The target is the chromosome partition protein Smc from Omnitrophica bacterium RBG_13_46_9, or possibly one domain of it.

Target sequence: MDIRLKYSFLIITLIAFLAGCGRVSENTVNEIIKADPSFEKYLGTKRRINDKILSLKDDFNKEKDSIKQRIYALKEDLKTKKSNLNTQASLLRQEMTPQINALRTQLEEKMSEYKLKTAGLKDSLSKLKNIQKLLSKKSDLSLSGDEVSLWNKRVSNLEKDINSFREELDKLQARIRLIKTEIKILNQ

The starting design is a minibinder of 63 residues: SGEEDEREEERRERDEAVEEALGAIDPVAEIRERAEEEGDEELLREAKALLALIYAILAWLLD

Predicted structure:
Amino acid sequence: MDIRLKYSFLIITLIAFLAGCGRVSENTVNEIIKADPSFEKYLGTKRRINDKILSLKDDFNKEKDSIKQRIYALKEDLKTKKSNLNTQASLLRQEMTPQINALRTQLEEKMSEYKLKTAGLKDSLSKLKNIQKLLSKKSDLSLSGDEVSLWNKRVSNLEKDINSFREELDKLQARIRLIKTEIKILNQ
Amino acid sequence: SGEEDEREEERRERDEAVEEALGAIDPVAEIRERAEEEGDEELLREAKALLALIYAILAWLLD
Repeated sequence: MDIRLKYSFLIITLIAFLAGCGRVSENTVNEIIKADPSFEKYLGTKRRINDKILSLKDDFNKEKDSIKQRIYALKEDLKTKKSNLNTQASLLRQEMTPQINALRTQLEEKMSEYKLKTAGLKDSLSKLKNIQKLLSKKSDLSLSGDEVSLWNKRVSNLEKDINSFREELDKLQARIRLIKTEIKILNQ
Repeated sequence: SGEEDEREEERRERDEAVEEALGAIDPVAEIRERAEEEGDEELLREAKALLALIYAILAWLLD
């Protein structure tokens, strides 16, 4: 092992020591102060600055945590307020349920009544047509004048019934449209 | 609704019976007329009776 390797090892060791200068030994600092006494004042100033920076960082972290806690509390309060709003809206909508159900019952009654009157109209129209066909064959059936008169009276009565059914159906249709519109508005 | 369906079916059956009875008048009236021309008194009496029966059925169904 020659002198060059020893010297290289010492140089590498010295470089590794200086490269680790994130922490300088107290002995090295004391040697520098010996060489330049004003350096001690600069070190005091640096230490005061570093302590102040650490204090400011600590104050910032405390303030940040306080702000995070306030944001969390506001988010929880908003969740509660949204839940209460949804509950109140649900209760208000339920107040209309009895009225809507009453209208649905009335609608069913009127639709059933309309269906019955339509069937009555259809039956009266069919009878009218068939009696008129019967009367067209009165000679072949040998109907008396009295019999023809009775059937003509029945035709007149059926015509009155048909007109009454049509008037009633028009009123029922208008009522059904009104009730359907009322239910639609209340469900909006 | 079961009652509505039964009423509607009853009306259909009645209307079919009326149509069939009305449709039978012309053929039976033609038979009556032919029986008169040929002097077939028995057939004439039967045709008249059948027309009376057809009318009685129609009067009952259309009342």

The site is mostly helical. It runs from the target's Lys115 to Arg154, with a short loop at Ser142 and Leu143, and mixes charged and polar side chains with hydrophobic ones such as Leu134, Leu141 and Trp151. The binder meets it with two helices. Residues numbered above 100 always belong to the target, and lower numbers to the binder.

All structures and outcomes here come from computer prediction, with no laboratory measurement behind them. Each design is made from the best so far, the incumbent, and compared with it.

What happens if we mutate glutamate 8 to phenylalanine and leucine 58 to lysine? Glu8, on the first helix, has no lasting contact with the target, while Leu58, on the second, rests against Leu134. The pair is strongly disfavored by the calculation, and no reliable bound structure emerges. Putting a charge against a hydrophobic leucine is a plausible cause, though the new phenylalanine may share the blame.

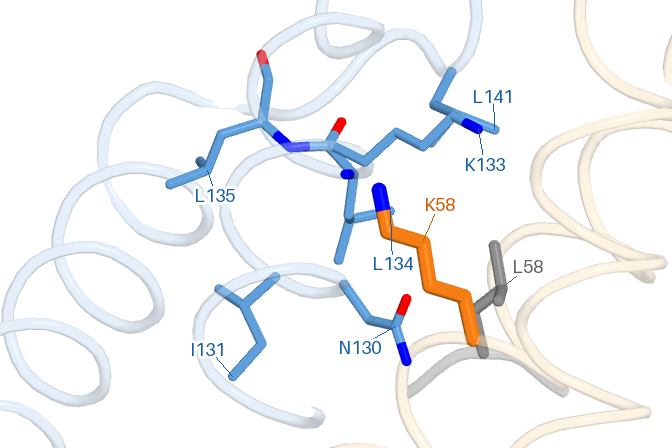
Leucine 58 to lysine, overlaid on the earlier design's pose near Ile131, Leu134 and Leu141, with the old side chain gray, the new one orange and target residues blue. Dashes in these pictures mark polar contacts in a single prediction; some don't hold up in repeat predictions, and the text doesn't count them.

How about glutamate 13 to arginine with tyrosine 55 to leucine? Glu13, on the first helix, makes no consistent contact. Tyr55, on the second, lies against Leu134, Leu141, Leu143, Glu147 and Trp151, and hydrogen bonds to that tryptophan. This design ranks far lower, and its placement is uncertain. Leucine is shorter and has no polar tip, so it may serve this pocket poorly, but the charge reversal at 13 is not tested separately.

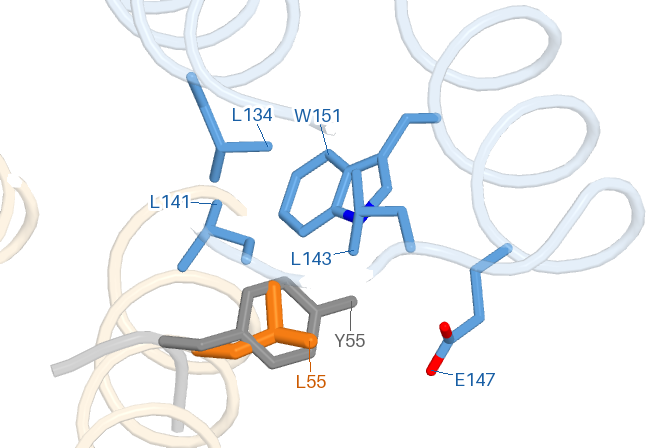
Tyrosine 55 to leucine, among the target's Leu134, Leu141, Leu143, Glu147 and Trp151.

Suppose we change leucine 51 to glutamine and leucine 62 to phenylalanine, both on the second helix? Leu51 only grazes Asp140 and Leu141. Leu62 nestles against Asn130, Ile131 and Trp151, and its backbone hydrogen bonds to Arg154. Predicted binding is greatly reduced, with no dependable model of the complex. A rigid ring may crowd the space at 62, or glutamine may weaken the binder's own hydrophobic packing.

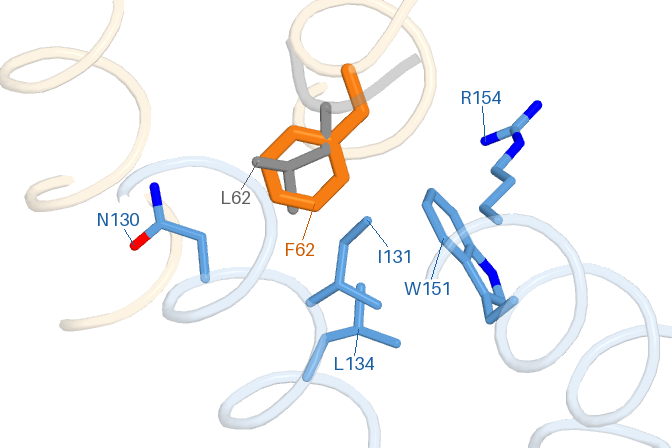
Leucine 62 to phenylalanine, near the target's Asn130, Ile131, Trp151 and Arg154.

What does aspartate 15 to leucine do on its own? Asp15, midway along the first helix, hydrogen bonds to Ser126. The mutation is predicted to diminish binding. Leucine merely brushes Ser126 and Asn130. Elsewhere, the salt bridge to Asp123 passes from Arg14 to Arg11, and Tyr55 loses touch with Leu134. The likely problem is that a hydrocarbon side chain offers these polar neighbors no hydrogen bond.

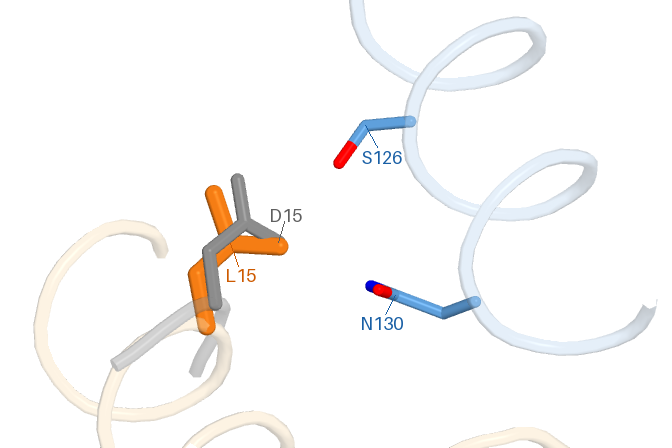
Aspartate 15 to leucine, beside the target's Ser126 and Asn130.

And alanine 59 to valine? Ala59, on the second helix, sits against Trp151. The change is predicted to be tolerated, ranking about level, and the starting design remains the incumbent. Valine makes only glancing contact with the tryptophan, and Arg14 loses its salt bridge to Asp123. Extra hydrophobic bulk apparently buys no better packing here.

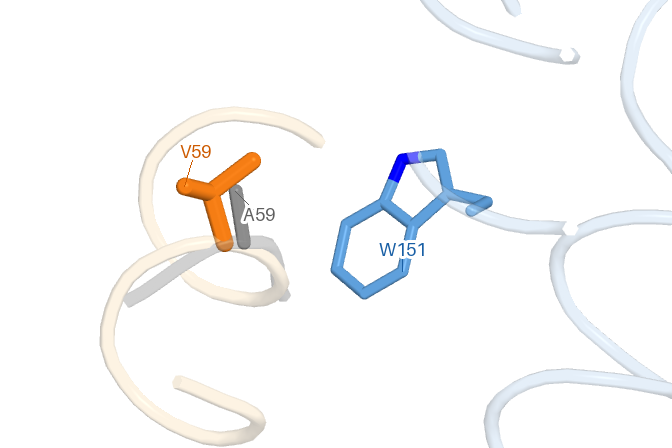
Alanine 59 to valine, next to the target's Trp151.

What would you expect from aspartate 15 to tyrosine? Again, the residue being replaced hydrogen bonds to Ser126. This mutation is predicted to be severely damaging, and the binder can no longer be placed with confidence. Tyrosine can form hydrogen bonds, but its hydroxyl lies at the far end of a large ring. Together with the leucine result, this suggests that position 15 suits a short polar side chain, perhaps specifically an acidic one.

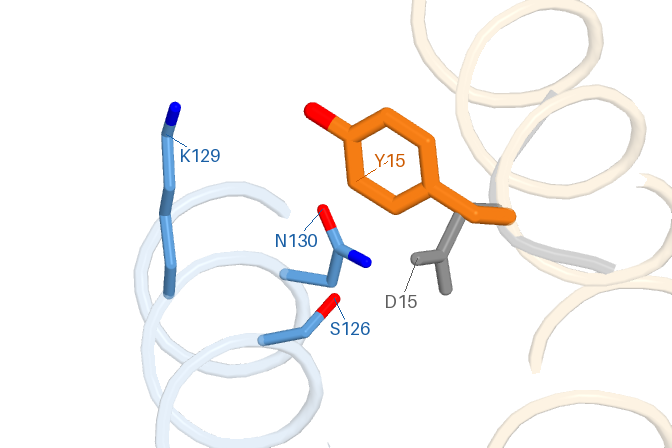
Aspartate 15 to tyrosine, near the target's Ser126, Lys129 and Asn130.

Now what if tyrosine 55 to leucine is paired with leucine 62 to methionine? Both original residues touch Trp151, with Tyr55 also reaching the leucines around the target's loop and Leu62 reaching Asn130 and Ile131. The calculation heavily disfavors this design and yields no trustworthy pose. Both designs with leucine at 55 have fared badly, which casts suspicion on it, although flexible methionine could also fit less snugly at 62.

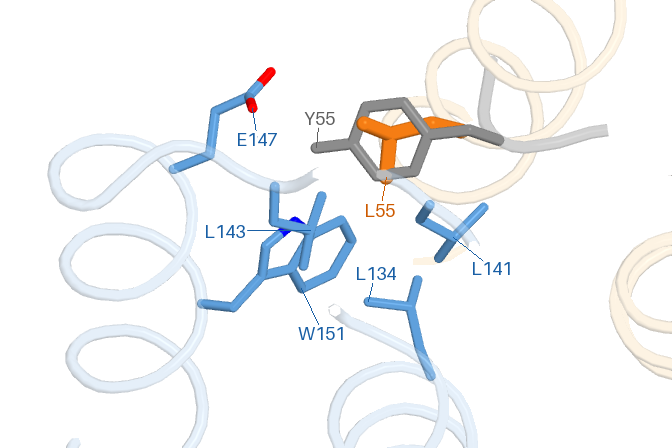
Tyrosine 55 to leucine, shown with the target's Leu134, Leu141, Leu143, Glu147 and Trp151.

Where does arginine 7 to isoleucine take us? Arg7, near the start of the first helix, has no stable partner on the target. Predicted binding is improved, and this design becomes the incumbent, so Ile7 is carried forward. The isoleucine itself just skims Leu116 and Ala119, but the binder's Glu3 and Glu4 now lean on Leu116. Meanwhile Leu22 loses Asn130, and Arg14 comes near the like-charged Lys127. Replacing a long, charged side chain with a compact hydrophobic one may let this end of the helix settle closer to the target.

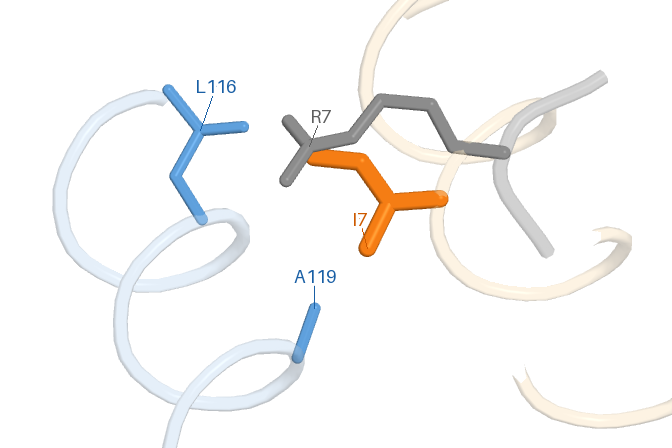
Arginine 7 to isoleucine, facing the target's Leu116 and Ala119.

Consider leucine 22 to phenylalanine with tyrosine 55 to lysine: how do they fare? Leu22, on the first helix, contacts Lys133 and Leu134, and Tyr55 still occupies its pocket beside Trp151. Predicted binding is essentially unchanged, and neither mutation is kept. Phe22 holds the leucine's contacts and adds Asn130. Lys55 gives up Leu134 and Trp151, but lies along Leu141 and Leu143 and forms a salt bridge with Glu147. A ring is therefore dispensable at 55, at least alongside Phe22. Lysine's long hydrocarbon stem and charged tip seem to offer another way to satisfy the pocket.

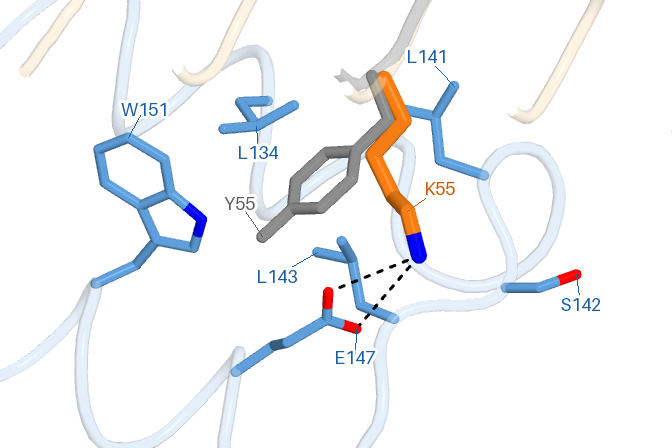
Tyrosine 55 to lysine, among the target's Leu141, Leu143, Glu147 and Trp151.

What is the effect of alanine 59 to threonine? The alanine's partner is still Trp151. The design ranks neither clearly higher nor lower, so the incumbent stands. Threonine keeps the tryptophan contact, while distant Glu3 slips off Leu116. Like the similarly shaped valine, it appears to fit without adding a useful interaction.

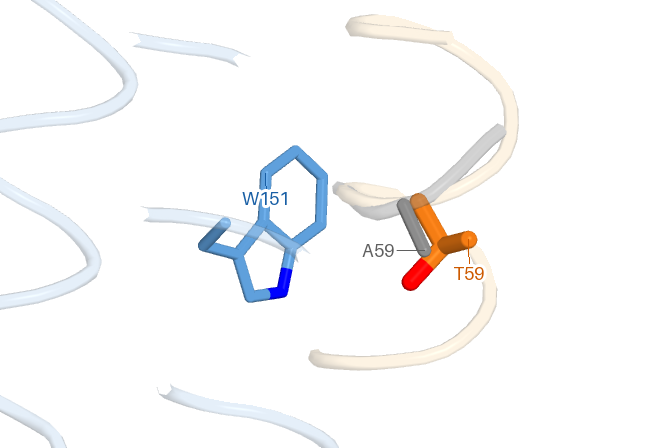
Alanine 59 to threonine, beside the target's Trp151.

What follows from arginine 14 to glutamine? Arg14, on the first helix, forms a salt bridge with Asp123 and lies against Lys127, despite their shared positive charge. The mutation is disfavored by the calculation. Glutamine finds no steady partner, Glu3 and Glu4 lose their packing on Leu116, and Glu4 also loses it on Lys115. New salt bridges from Arg11 to Asp123 and from Arg32 to Asp140, plus renewed contact between Leu22 and Asn130, do not make up the difference. Arginine's reach and charge probably help seat this part of the helix, outweighing any repulsion from Lys127.

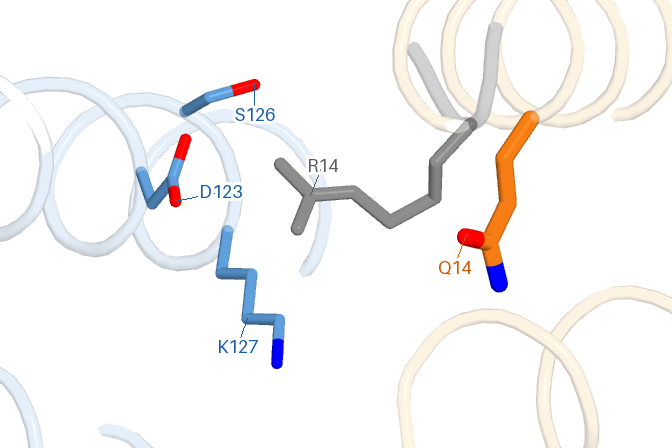
Arginine 14 to glutamine, near the target's Asp123, Ser126 and Lys127.

How should glutamate 8 to aspartate with tyrosine 55 to tryptophan turn out? In the incumbent, Glu8 rests on Ala119, while Tyr55 has its pocket contacts and its hydrogen bond to Trp151. The pair is predicted to be tolerated, with no clear gain, and is not adopted. The shorter Asp8 scarcely reaches Ala119. Trp55 keeps Leu134, Leu143, Glu147 and Trp151, but loses Leu141 and the hydrogen bond, and Ala59 parts from Trp151. On the first helix, Ile7 settles on Ala119, Arg11 touches Ser126, and Asp15 hydrogen bonds to Asn130. These gains and losses may roughly cancel.

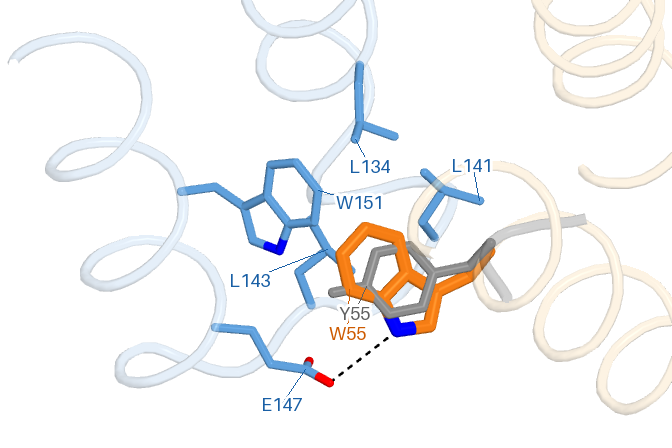
Tyrosine 55 to tryptophan, surrounded by the target's Leu134, Leu141, Leu143, Glu147 and Trp151.

What about arginine 11 to glutamate with tyrosine 55 to phenylalanine? Arg11, on the first helix, lies across Lys122 and Asp123, and Tyr55 packs against Trp151 and its neighbors while hydrogen bonding to it. This combination is predicted to diminish binding sharply, leaving no credible bound arrangement. Glutamate would bring a negative charge close to Asp123, a likely source of repulsion. Phenylalanine lacks any polar group, which may also matter, though the lysine and tryptophan designs show that the particular hydrogen bond to Trp151 can be spared.

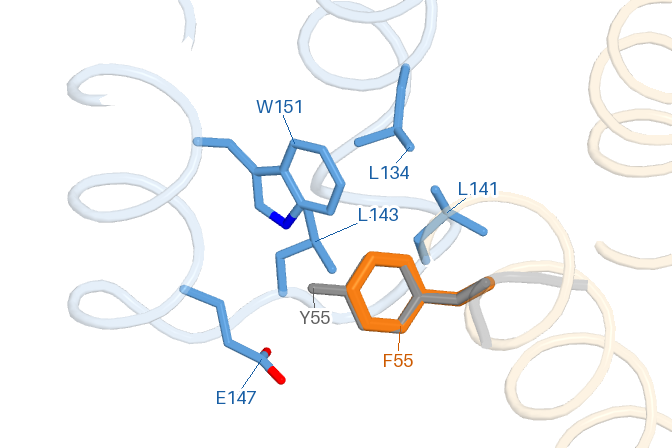
Tyrosine 55 to phenylalanine, with the target's Leu134, Leu141, Leu143, Glu147 and Trp151.

What do glutamate 10 to arginine and alanine 59 to asparagine do together? Glu10, on the first helix, has no persistent target contact, and Ala59 touches Trp151. The pair is predicted to be advantageous, and both mutations pass into the new incumbent. Arg10 still has no regular partner. Asn59 stays against Trp151 and adds a hydrogen bond to Arg154. Further links appear, with Asp63 forming a salt bridge to Arg154, Asp15 hydrogen bonding to Asn130, and Arg32 to Ser142. The amide at 59 offers the more direct explanation, since it makes a bond that valine and threonine did not, but Arg10 could contribute through overall charge or helix stability.

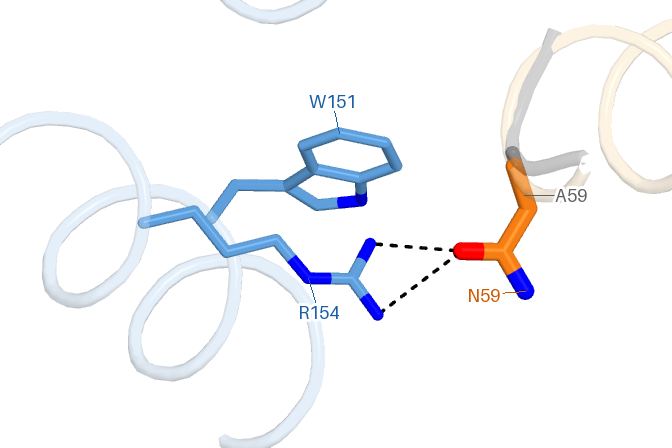
Alanine 59 to asparagine, beside the target's Trp151 and Arg154.

How does arginine 11 to histidine compare? The arginine again spans Lys122 and Asp123. This design ranks lower, and the incumbent is retained. Histidine touches Asp123 but no longer Lys122. Glu3 loses Leu116, Asp15 loses its hydrogen bond to Asn130, and Leu62 loses contact with Lys127, although Leu22 regains Asn130. A shorter, largely neutral ring seems a poor substitute for a long positive side chain beside Asp123, a reading that also fits the glutamate design.

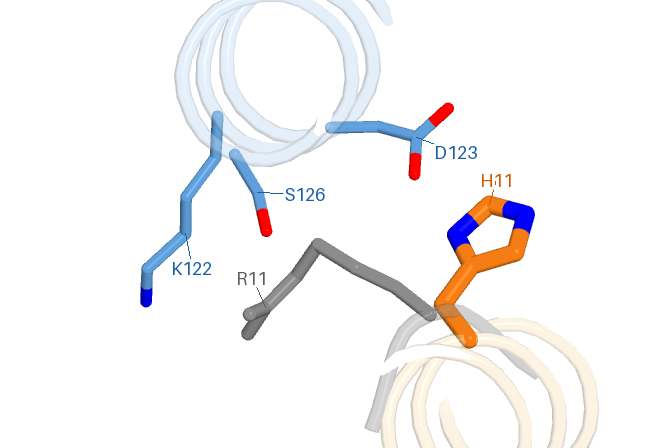
Arginine 11 to histidine, near the target's Lys122, Asp123 and Ser126.

The best design overall ranks higher than the start and has a confidently predicted interface. It carries arginine 7 to isoleucine, glutamate 10 to arginine and alanine 59 to asparagine.

Its sequence is: SGEEDEIEERRRERDEAVEEALGAIDPVAEIRERAEEEGDEELLREAKALLALIYAILNWLLD

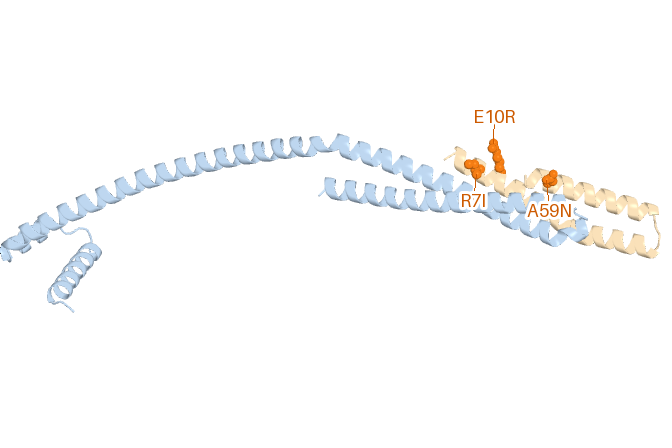
The whole final complex, with the target pale blue, the binder pale orange and the side chains that differ from the start as orange spheres.

So what does this target want from a binder? Along the first helix, the predictions favor isoleucine over arginine at 7, near the target's Leu116, long positive side chains at 11 and 14 beside Asp123, and a short hydrogen bonding aspartate at 15 for Ser126 and Asn130. Farther along, the models retain hydrophobic Leu22 and Ile25 against Leu134 and Leu141, a salt bridge from Asp26 to Lys137, and hydrogen bonds from Arg32 to the Asp140 backbone and Ser142. Of these, only 22 is varied, and it accepts phenylalanine in a paired change.

On the second helix, the predictions favor keeping leucines at 58 and 62, against Leu134 and against Ile131 and Trp151. Position 55 appears to need a large side chain that combines a hydrophobic surface with a polar group, as tyrosine, lysine and tryptophan do. Position 59 tolerates small residues, and asparagine, introduced together with Arg10, links it to Arg154. All of these second-helix preferences, apart from the tolerance at 59, rest on paired mutations.

The clearest things to avoid, by these predictions, are leucine or tyrosine at 15, histidine at 11 and glutamine at 14. Glutamate at 11, leucine or phenylalanine at 55, lysine at 58, and phenylalanine or methionine at 62 also deserve caution, though each is disfavored only in the company of another mutation.